# Mutations in a Nanobody Against the 50S Ribosomal Protein L7ae

The target is the 50S ribosomal protein L7ae from Oscillospiraceae.

Target sequence: MKNSKRRWRKVNDRLLNFLGLCRRAGKMKIGCDTVIESVELKNAKLVLLANDISENTKKKVISAISGTTYEILDYSKDELSFALGKTCAVLSVEDEGFAKKLSELISNKGGTLND

The binder is a nanobody, numbered sequentially along its chain, as is the target.

Starting binder sequence: QVQLQESGGGLVQAGGSLRLSCAASERTLNGYTIGWFRQGPGKEREFAAAINWFLGTTYYADSVKGRFTISRDNDKNTVYLQMNSLKPDDTAVYYCAARQYGGGSRVRQADAYDYWGQGTQVTVSS

Folding the sequences together gives this model.
Amino acid sequence: MKNSKRRWRKVNDRLLNFLGLCRRAGKMKIGCDTVIESVELKNAKLVLLANDISENTKKKVISAISGTTYEILDYSKDELSFALGKTCAVLSVEDEGFAKKLSELISNKGGTLND
Amino acid sequence: QVQLQESGGGLVQAGGSLRLSCAASERTLNGYTIGWFRQGPGKEREFAAAINWFLGTTYYADSVKGRFTISRDNDKNTVYLQMNSLKPDDTAVYYCAARQYGGGSRVRQADAYDYWGQGTQVTVSS
């Protein structure tokens, strides 16, 4: 079953679970201005954006990125916020190990659902 | 914008090795993911390998994993594809491609790549 995407997707979503781990490890910054600062200080190793981020916020973040990798996730702001326990449309990952693993999980996301 | 030039293709016997190069026109490839795609006779273009320049993360198609190795040389703005244990099924035109945004997401999908080289022929004889 089910029509209840929330209960099902959360349990089976390795990427969202790993994002939660990254936050609990203190290796994540959340919010547009905070992420821009993270990039400018060269702490950001990966920047992640919700798929429904406003165009203005997206342009602001992307224009501040001078080579840091970013990804637009297949998650809405609401889905990210629920998984992280905090309102989140944009975040940065400030640890190389987490960033590499997240990038791999992002590339294999379909494998969790339909491998 | 980004111009890509492949080289290193040729004829090789099965079991042999070949190294492809993709030279890029930009001064820096930070912000880019560079991929190799291939198109065999009568087949659709398929993903082979990719590397994210900033992070160094690599991605491989299952069909080449363990045999192909993608790498980069920052000083030359060049990506290499080392192809070992080549099989006749690896015969294809190999294309280098670049996408400026994104990392792992859609990394295996050709339509996510904006810039393409002209291709280099690899022929593996039995």
């Amino acid at each position: 079953m089910k029509n209840s995407k929330r209960r099902w997707r959360k349990v089976n979503d390795r990427l969202l679970n790993f994002l939660g781990l990254c936050r609990r490890a203190g290796k994540m910054k959340i919010g547009c201005d905070t992420v821009i600062e993270s990039v400018e200080l060269k702490n950001a190793k990966l920047v992640l954006l919700a798929n429904d981020i406003s165009e203005n916020t997206k342009k602001k973040v992307i224009s501040a990125i001078s080579g840091t990798t970013y990804e637009i996730l297949d998650y809405s702001k609401d889905e990210l916020s629920f998984a992280l326990g905090k309102t989140c449309a944009v975040l940065s990952v400030e640890d190389e190990g987490f960033a590499k693993k997240l990038s791999e999980l992002i590339s294999n996301k379909g494998g969790t659902l339909n491998d | 914008q980004v111009q890509l030039q492949e080289s290193g293709g040729g004829l090789v016997q099965a079991g042999g090795s070949l190294r492809l190069s993709c030279a890029a026109s930009e001064r820096t490839l930070n912000g880019y993911t560079i991929g190799w795609f291939r198109q065999g006779p009568g087949k659709e273009r398929e993903f082979a390998a990719a590397i994210n320049w900033f992070l160094g993360t690599t991605y491989y198609a299952d069909s080449v994993k363990g045999r192909f190795t993608i790498s980069r040389d920052n000083d030359k703005n060049t990506v290499y594809l080392q192809m070992n244990s080549l099989k006749p099924d690896d015969t294809a035109v190999y294309y280098c491609a670049a996408r400026q945004y994104g990392g792992g997401s859609r990394v295996r999908q050709a339509d996510a790549y904006d810039y393409w080289g002209q291709g280099t022929q690899v022929t593996v004889s039995s």

Every structure here is a computed model, and every verdict on binding is a prediction drawn from how the modelled interface scores, not a measurement.

## Asparagine 52 to aspartate, with serine 105 to tyrosine

Problem: The starting design is the first incumbent. One mutation is in CDR2 (Asn52), the other in CDR3 (Ser105). Does changing asparagine 52 to aspartate and serine 105 to tyrosine compromise recognition of the target?

Solution: No, recognition is predicted to improve, and by a wide margin. Asn52 hydrogen-bonds to target Thr69; Asp52 keeps that bond and also packs against Thr69. Ser105 offers only a backbone hydrogen bond to target Glu71. Tyr105 instead packs on target Glu71, Leu73, Ile106, Lys109 and Gly110, and its side chain hydrogen-bonds to the backbone of Asp74. A large aromatic ring plausibly covers surface that serine cannot reach, though the two mutations are not separated here. Both carry forward into the new incumbent.

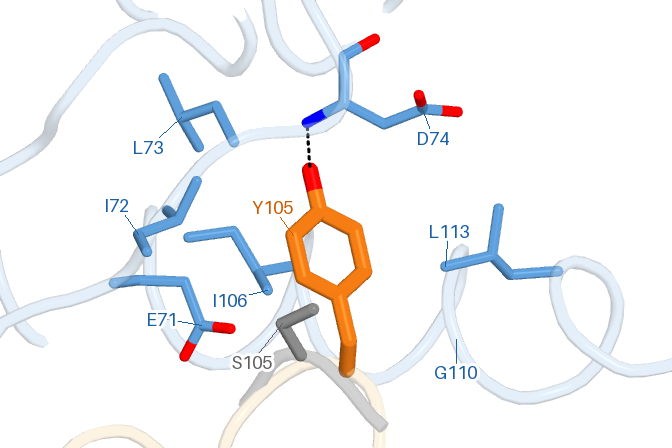
Close-up of serine 105 to tyrosine in the binder, old side chain gray and new one orange, with target residues including Glu71, Leu73, Asp74, Ile106 and Gly110 in blue. Here and below, any dashes link polar atoms that lie close in one sampled model; only those that persist from model to model count as bonds in the text.

## Threonine 57 to glutamine

Problem: Thr57 sits in CDR2 and packs on target Ser103. I'd be very thankful if you could tell me whether the threonine 57 to glutamine mutant loses or gains affinity relative to the incumbent.

Solution: It is predicted to lose affinity, heavily. The model finds no trustworthy placement for Gln57, so the contact with Ser103 cannot be counted on and no replacement can be named. Glutamine is longer than threonine, and that extra length may suit this spot poorly. The incumbent keeps Thr57.

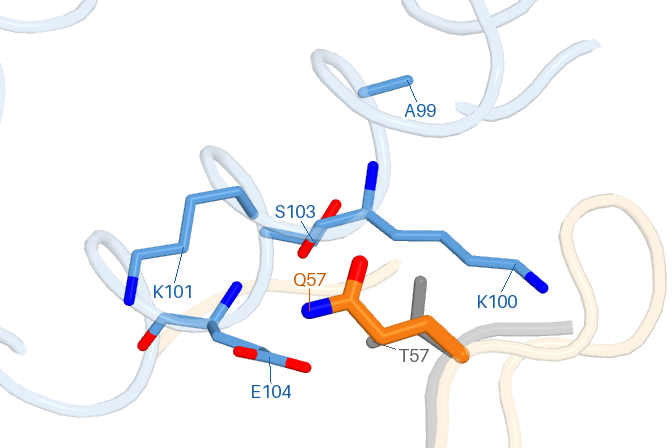
Close-up of threonine 57 to glutamine, the mutant laid onto the earlier design's pose, with target residues including Ala99, Lys100 and Ser103.

## Glycine 102 to aspartate, with arginine 108 to tyrosine

Problem: Both residues are in CDR3. Gly102 pairs backbone to backbone with target Tyr70, and Arg108 hydrogen-bonds to target Ser107. Would it be possible for you to tell me how binding shifts, if at all, when glycine 102 becomes aspartate and arginine 108 becomes tyrosine?

Solution: It is expected to shift downward, and a long way. Neither new residue is modelled with confidence, so both original contacts are in doubt. Aspartate adds bulk and negative charge beside target Glu71, which may be unwelcome, but the result cannot be divided between the two mutations. The incumbent is unchanged.

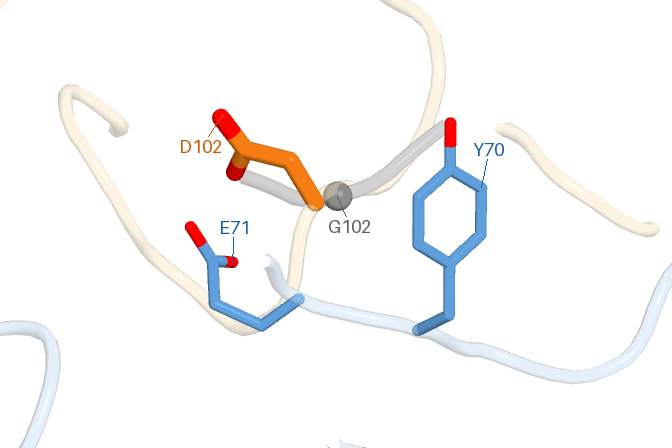
Close-up of glycine 102 to aspartate, the mutant laid onto the earlier design's pose, with target residues Tyr70 and Glu71.

## Leucine 55 to valine, with threonine 57 to arginine

Problem: These CDR2 neighbours face a target helix: Leu55 packs on Ala99 and Lys100, Thr57 on Ser103. What happens to binding when leucine 55 becomes valine and threonine 57 becomes arginine?

Solution: It likely goes down, by a large amount. The model is unsure where either new side chain belongs. Arginine brings positive charge close to target Lys100, a plausible source of repulsion, while valine is smaller than leucine and may fill less space. Which matters more is unknown. Leu55 and Thr57 both stay.

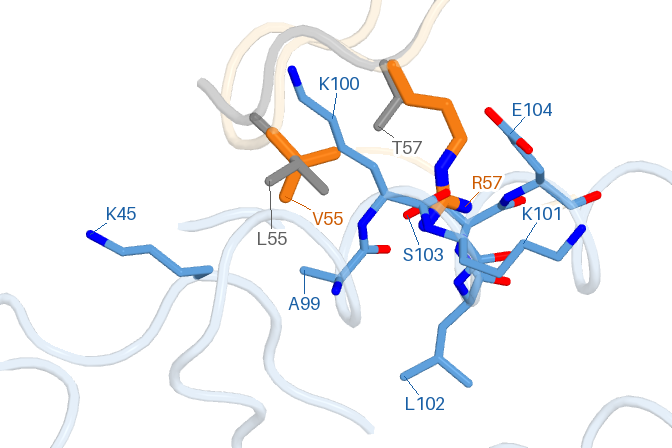
Close-up of leucine 55 to valine and threonine 57 to arginine, the mutant laid onto the earlier design's pose, with target residues including Lys45, Ala99, Lys100 and Ser103.

## Glycine 56 to tyrosine, with tyrosine 101 to arginine

Problem: Gly56, in CDR2, makes only marginal contact with target Lys100. Tyr101, in CDR3, packs on target Tyr70. Would the mutant with glycine 56 to tyrosine and tyrosine 101 to arginine be a stronger or a weaker candidate for binding the target?

Solution: Weaker, it seems from the prediction, and by a wide margin. No reliable position emerges for Tyr56 or Arg101. The exchange at 101 gives up an aromatic ring that rests against another aromatic residue, which could well be costly, but the bulk added at 56 may also contribute. The incumbent keeps both original residues.

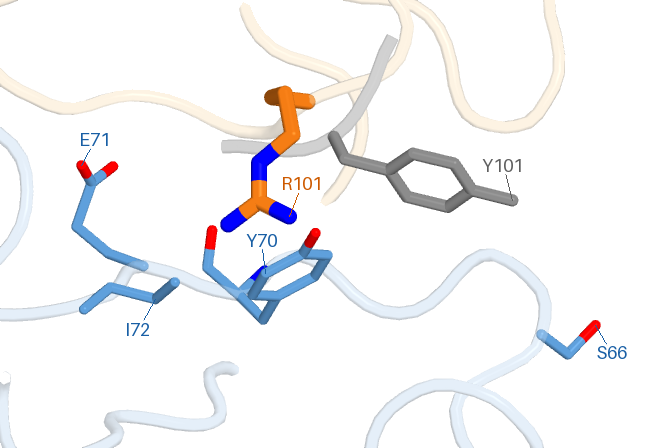
Close-up of tyrosine 101 to arginine, the mutant laid onto the earlier design's pose, with target residues Ser66, Tyr70, Glu71 and Ile72.

## Leucine 55 to isoleucine, with glutamine 109 to glutamate

Problem: Leu55 in CDR2 packs on target Ala99 and Lys100; Gln109 in CDR3 packs on target Asn114. Does replacing leucine 55 with isoleucine and glutamine 109 with glutamate compromise recognition of the target?

Solution: Yes, recognition is predicted to be badly compromised. Here the new contacts are visible. Ile55 still packs on Lys100, but trades Ala99 for target Lys45 and Glu96. Glu109 loses its hold on Asn114. Isoleucine is as greasy as leucine but differently branched, so shape may matter at 55; the loss at 109 could equally be to blame. Neither mutation is kept.

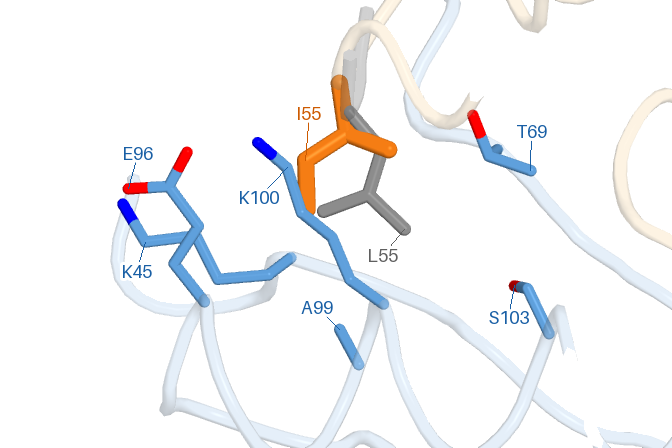
Close-up of leucine 55 to isoleucine, with target residues including Lys45, Glu96, Ala99 and Lys100.

## Tyrosine 105 to serine, with arginine 106 to glycine

Problem: Both residues are in CDR3. Tyr105 makes the broad contacts described in the first mutant, while Arg106 has no lasting contact with the target. I'd be very thankful if you could tell me whether the mutant with tyrosine 105 to serine and arginine 106 to glycine loses or gains affinity.

Solution: It is predicted to lose affinity, by a large margin. The model cannot settle either residue against the target. Serine is too small to replace the tyrosine ring's packing, which probably accounts for part of the drop; glycine at 106 may add loop flexibility, so the share of each remains open. Tyr105 and Arg106 stay.

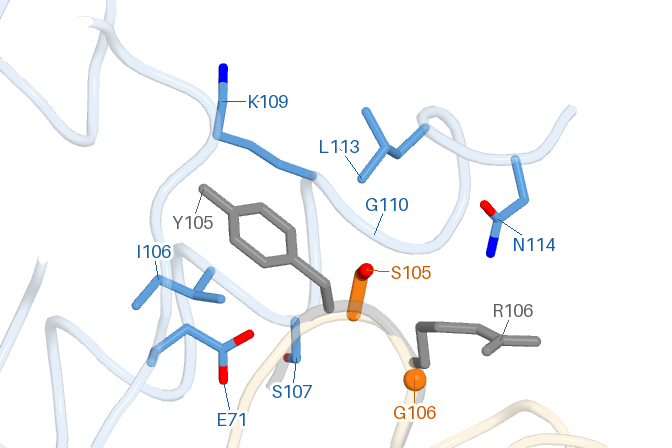
Close-up of tyrosine 105 to serine and arginine 106 to glycine, the mutant laid onto the earlier design's pose, with target residues including Glu71, Ile106, Lys109 and Gly110.

## Phenylalanine 54 to tyrosine, with tyrosine 59 to proline

Problem: In CDR2, Phe54 packs on target Lys45, Gly67 and Thr68, and Tyr59 packs on target Ser107. Would it be possible for you to tell me how binding shifts, if at all, when phenylalanine 54 becomes tyrosine and tyrosine 59 becomes proline?

Solution: It is predicted to shift sharply downward. Neither position has a dependable modelled contact any longer. Tyrosine is a close relative of phenylalanine, whereas proline removes an aromatic ring and stiffens the backbone, so proline is the likelier culprit, though this mutant alone cannot prove it. The incumbent is unchanged.

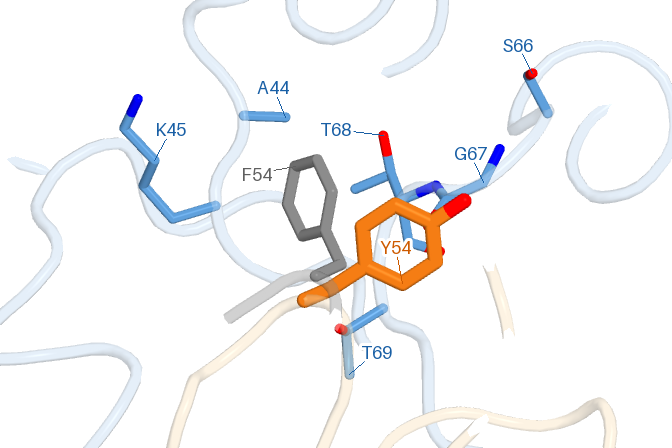
Close-up of phenylalanine 54 to tyrosine, the mutant laid onto the earlier design's pose, with target residues including Ala44, Lys45, Gly67 and Thr68.

## Threonine 57 to valine

Problem: Position 57 in CDR2 returns, still holding the threonine that packs on target Ser103. What happens to binding when threonine 57 becomes valine?

Solution: It likely stays put. Val57 keeps the packing on Ser103 and adds some on target Lys100. Valine is nearly the same size and shape as threonine without the hydroxyl, which suggests that compactness counts here more than polarity. With no predicted gain, the incumbent retains Thr57.

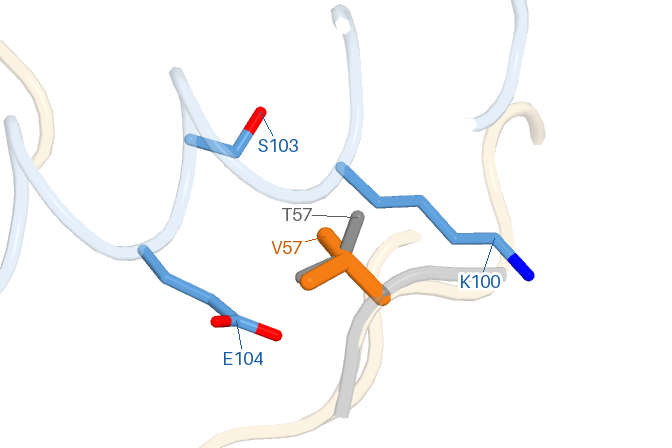
Close-up of threonine 57 to valine, with target residues Lys100, Ser103 and Glu104.

## Glycine 31 to tyrosine, with glycine 104 to tyrosine

Problem: Gly31, in CDR1, only grazes target Gly67. Gly104, in CDR3, makes a backbone hydrogen bond to target Glu71. Would the mutant with glycine 31 to tyrosine and glycine 104 to tyrosine be a stronger or a weaker candidate for binding the target?

Solution: Weaker, the model suggests, and by a lot. It commits to no arrangement for either tyrosine. Both glycines lie close to the target, so a bulky ring at either position may simply not fit. The two effects are not separated, and both glycines remain.

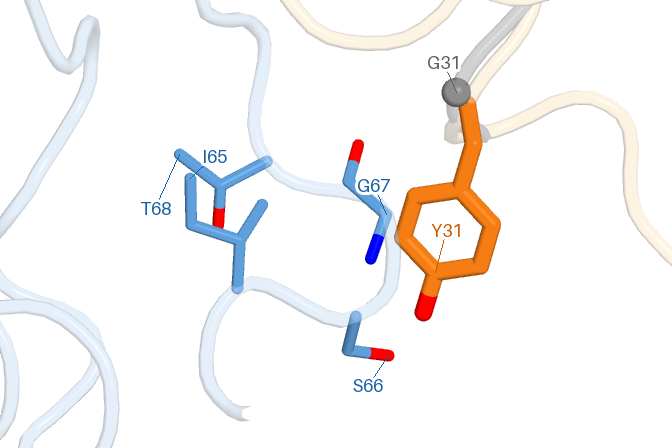
Close-up of glycine 31 to tyrosine, the mutant laid onto the earlier design's pose, with target residues Ile65, Ser66, Gly67 and Thr68.

## Threonine 57 to tryptophan

Problem: Thr57 again, now facing the largest side chain of all. Does threonine 57 to tryptophan compromise recognition of the target?

Solution: Yes, recognition is predicted to be severely compromised, even though Trp57 touches more of the target: Ala99 and Lys100 as well as Ser103. The cost appears next door. Binder Leu55 loses Ala99 and Lys100 and packs on target Thr69 instead, and binder Phe54 lets go of target Gly67. The bulky ring probably crowds its neighbours out. Thr57 stays.

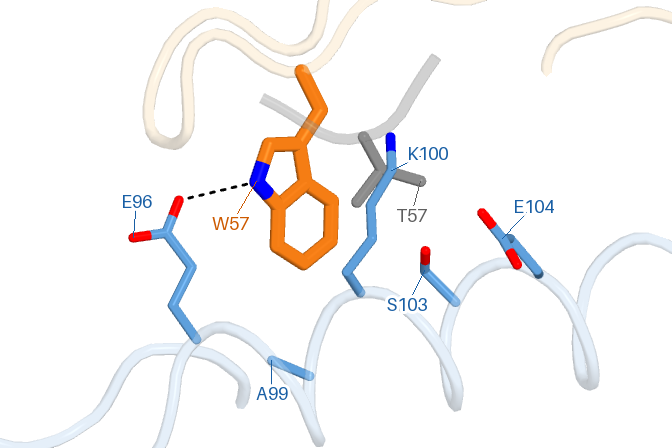
Close-up of threonine 57 to tryptophan, with target residues including Glu96, Ala99, Lys100 and Ser103.

## Glycine 103 to aspartate

Problem: Gly103 is in CDR3 and makes a backbone hydrogen bond to target Glu71. I'd be very thankful if you could tell me whether the glycine 103 to aspartate mutant loses or gains affinity relative to the incumbent.

Solution: It is predicted to gain affinity, clearly if not hugely. Asp103 keeps the backbone bond to Glu71, and neighbouring Gly102 gains a backbone-to-backbone bond with target Ile72. The aspartate side chain itself has no recorded contact, so the contacts only partly explain the gain; a steadier loop is one possibility. This mutation carries forward, joining Asp52 and Tyr105 in the new incumbent.

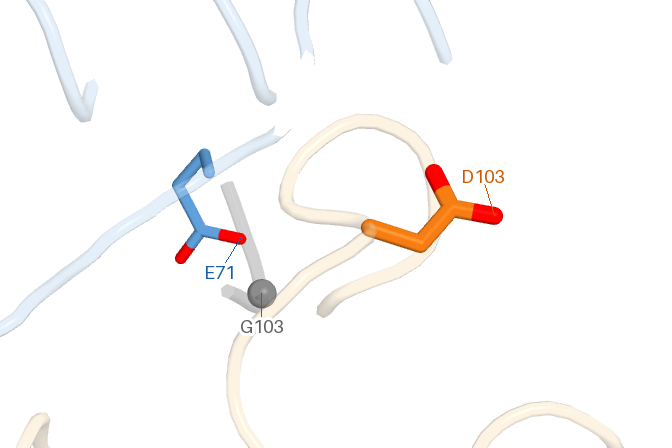
Close-up of glycine 103 to aspartate, the old binder laid onto the new pose, with target residue Glu71.

## Tyrosine 101 to lysine, with arginine 108 to glutamate

Problem: Both are in CDR3. In the incumbent, Tyr101 packs on target Thr68, Thr69 and Tyr70 and makes a backbone hydrogen bond to Tyr70; Arg108 has slight contact with target Ser107 and Asn108. Would it be possible for you to tell me how binding shifts, if at all, when tyrosine 101 becomes lysine and arginine 108 becomes glutamate?

Solution: It is predicted to shift far downward. The model gives no firm position for either residue. Lysine has no ring to lay against Tyr70, a probable loss, although the charge reversal at 108 travels with it. Tyr101 and Arg108 are retained.

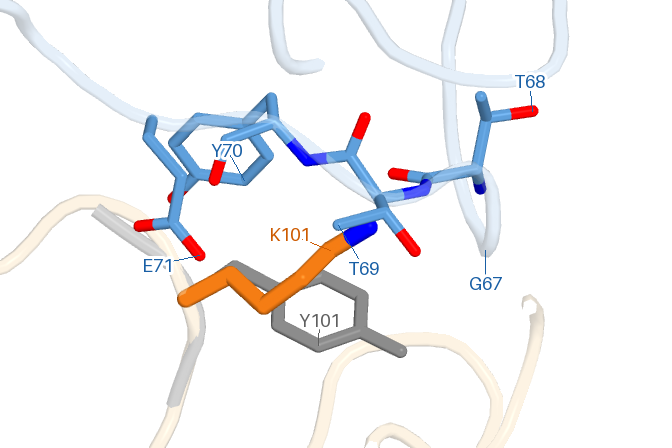
Close-up of tyrosine 101 to lysine, the mutant laid onto the earlier design's pose, with target residues Gly67, Thr68, Thr69, Tyr70 and Glu71.

## Phenylalanine 54 to tyrosine

Problem: The mutation at Phe54 in CDR2 now comes alone, with Tyr59 left intact. What happens to binding when phenylalanine 54 becomes tyrosine?

Solution: It likely stays put. Tyr54 keeps the packing on target Lys45, Gly67 and Thr68 and adds a side-chain hydrogen bond to the backbone of target Ala44; binder Tyr101 also gains a hydrogen bond to target Thr69. The contacts do not explain why these extras bring no predicted benefit. The result does strengthen the suspicion that proline 59 did the damage earlier. The incumbent keeps Phe54.

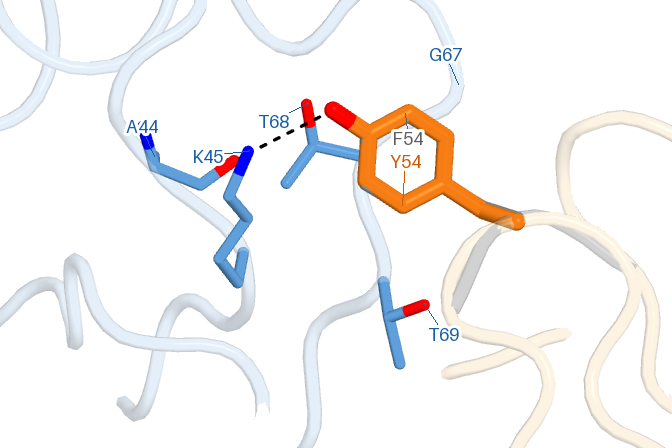
Close-up of phenylalanine 54 to tyrosine, with target residues Ala44, Lys45, Gly67, Thr68 and Thr69.

## Asparagine 30 to serine, with tyrosine 101 to glycine

Problem: Asn30, in CDR1, packs on target Gly67, and Tyr101, in CDR3, packs on target Thr68, Thr69 and Tyr70. Would the mutant with asparagine 30 to serine and tyrosine 101 to glycine be a stronger or a weaker candidate for binding the target?

Solution: Weaker, it seems from the prediction, by a wide margin. Both residues lose their confident placement. Glycine has no side chain, so the packing of Tyr101 has nothing to replace it; that is the more obvious loss, but serine at 30 is not cleared. The incumbent is unchanged.

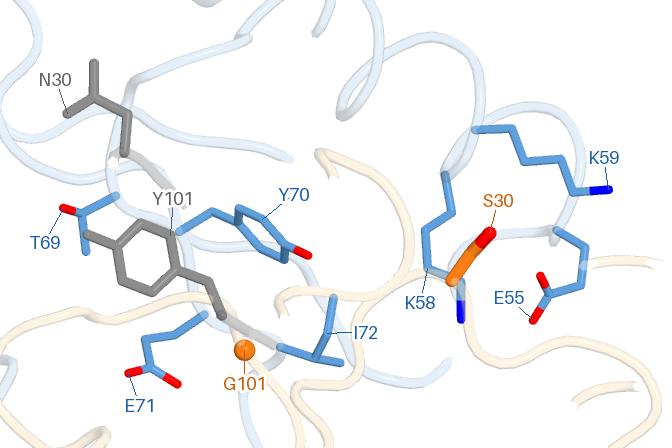
Close-up of tyrosine 101 to glycine and asparagine 30 to serine, with target residues including Thr69, Tyr70, Glu71 and Ile72.

## Phenylalanine 54 to tryptophan, with threonine 57 to glycine

Problem: Both positions are in CDR2, with Phe54 on target Lys45, Gly67 and Thr68 and Thr57 on target Ser103. Does changing phenylalanine 54 to tryptophan and threonine 57 to glycine compromise recognition of the target?

Solution: Yes, recognition is predicted to be strongly compromised. The model trusts no placement for Trp54 or Gly57. Tryptophan may be too large for the space phenylalanine fills, and glycine leaves nothing to pack on Ser103; the two cannot be told apart. Phe54 and Thr57 stay.

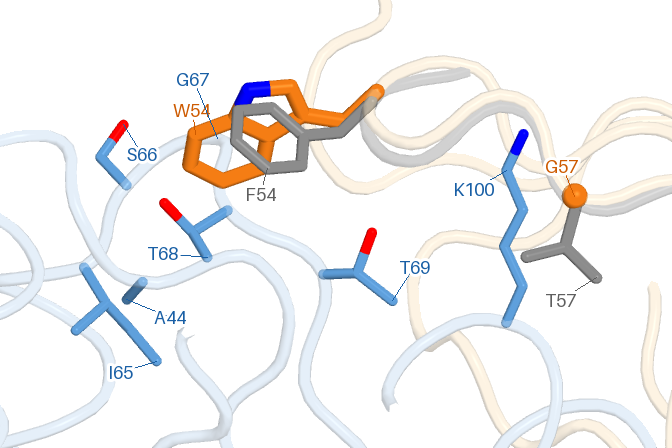
Close-up of phenylalanine 54 to tryptophan and threonine 57 to glycine, the mutant laid onto the earlier design's pose, with target residues including Ala44, Gly67, Thr68 and Lys100.

## The final design

The last incumbent is the best design overall. It differs from the start by Asp52, Asp103 and Tyr105, and is predicted to bind far better.

Final binder sequence: QVQLQESGGGLVQAGGSLRLSCAASERTLNGYTIGWFRQGPGKEREFAAAIDWFLGTTYYADSVKGRFTISRDNDKNTVYLQMNSLKPDDTAVYYCAARQYGDGYRVRQADAYDYWGQGTQVTVSS

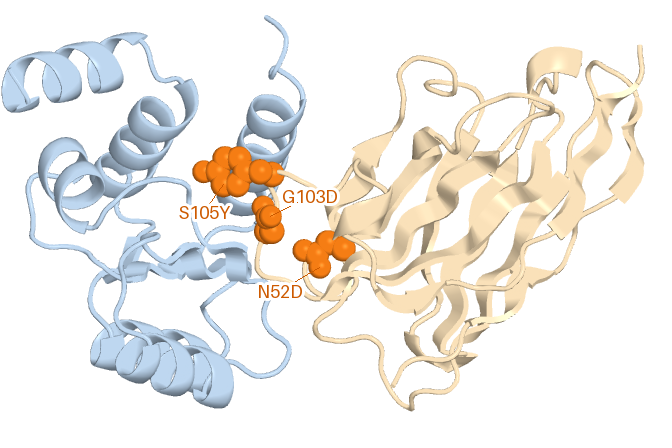
The whole final complex, target pale blue and binder pale orange, with the side chains that differ from the start shown as orange spheres.

## What this target wants from a binder

The predictions favor a CDR3 that lies along the target's strand at Tyr70, Glu71 and Ile72. Binder residues 102 to 104 hold it through backbone hydrogen bonds. Aspartate is favored at 103, but that does not extend to its neighbours: aspartate at 102 and tyrosine at 104 each appear only in mutants predicted to be much weaker, always with a second mutation.

Aromatic side chains flank this stretch. Tyrosine is favored at 101, where arginine, lysine and glycine all coincide with large predicted losses, each in company. Tyrosine is also favored at 105, where it covers Leu73, Ile106, Lys109 and Gly110; serine there fares worse in both comparisons, again never alone.

In CDR2, position 54 wants a flat aromatic ring, and phenylalanine and tyrosine serve equally well. Position 55 appears to want leucine against Ala99 and Lys100, though valine and isoleucine were tried only alongside other changes. Position 57 wants something compact: threonine and valine are predicted equivalent, while glutamine and tryptophan, each tested alone, are much worse. Aspartate at 52 keeps the hydrogen bond to Thr69, and tyrosine at 59 rests on Ser107.

What the predictions advise against is bulk at position 57, loss of the ring at 101 or 105, and, more tentatively, large side chains in place of the glycines at 31, 56 and 104.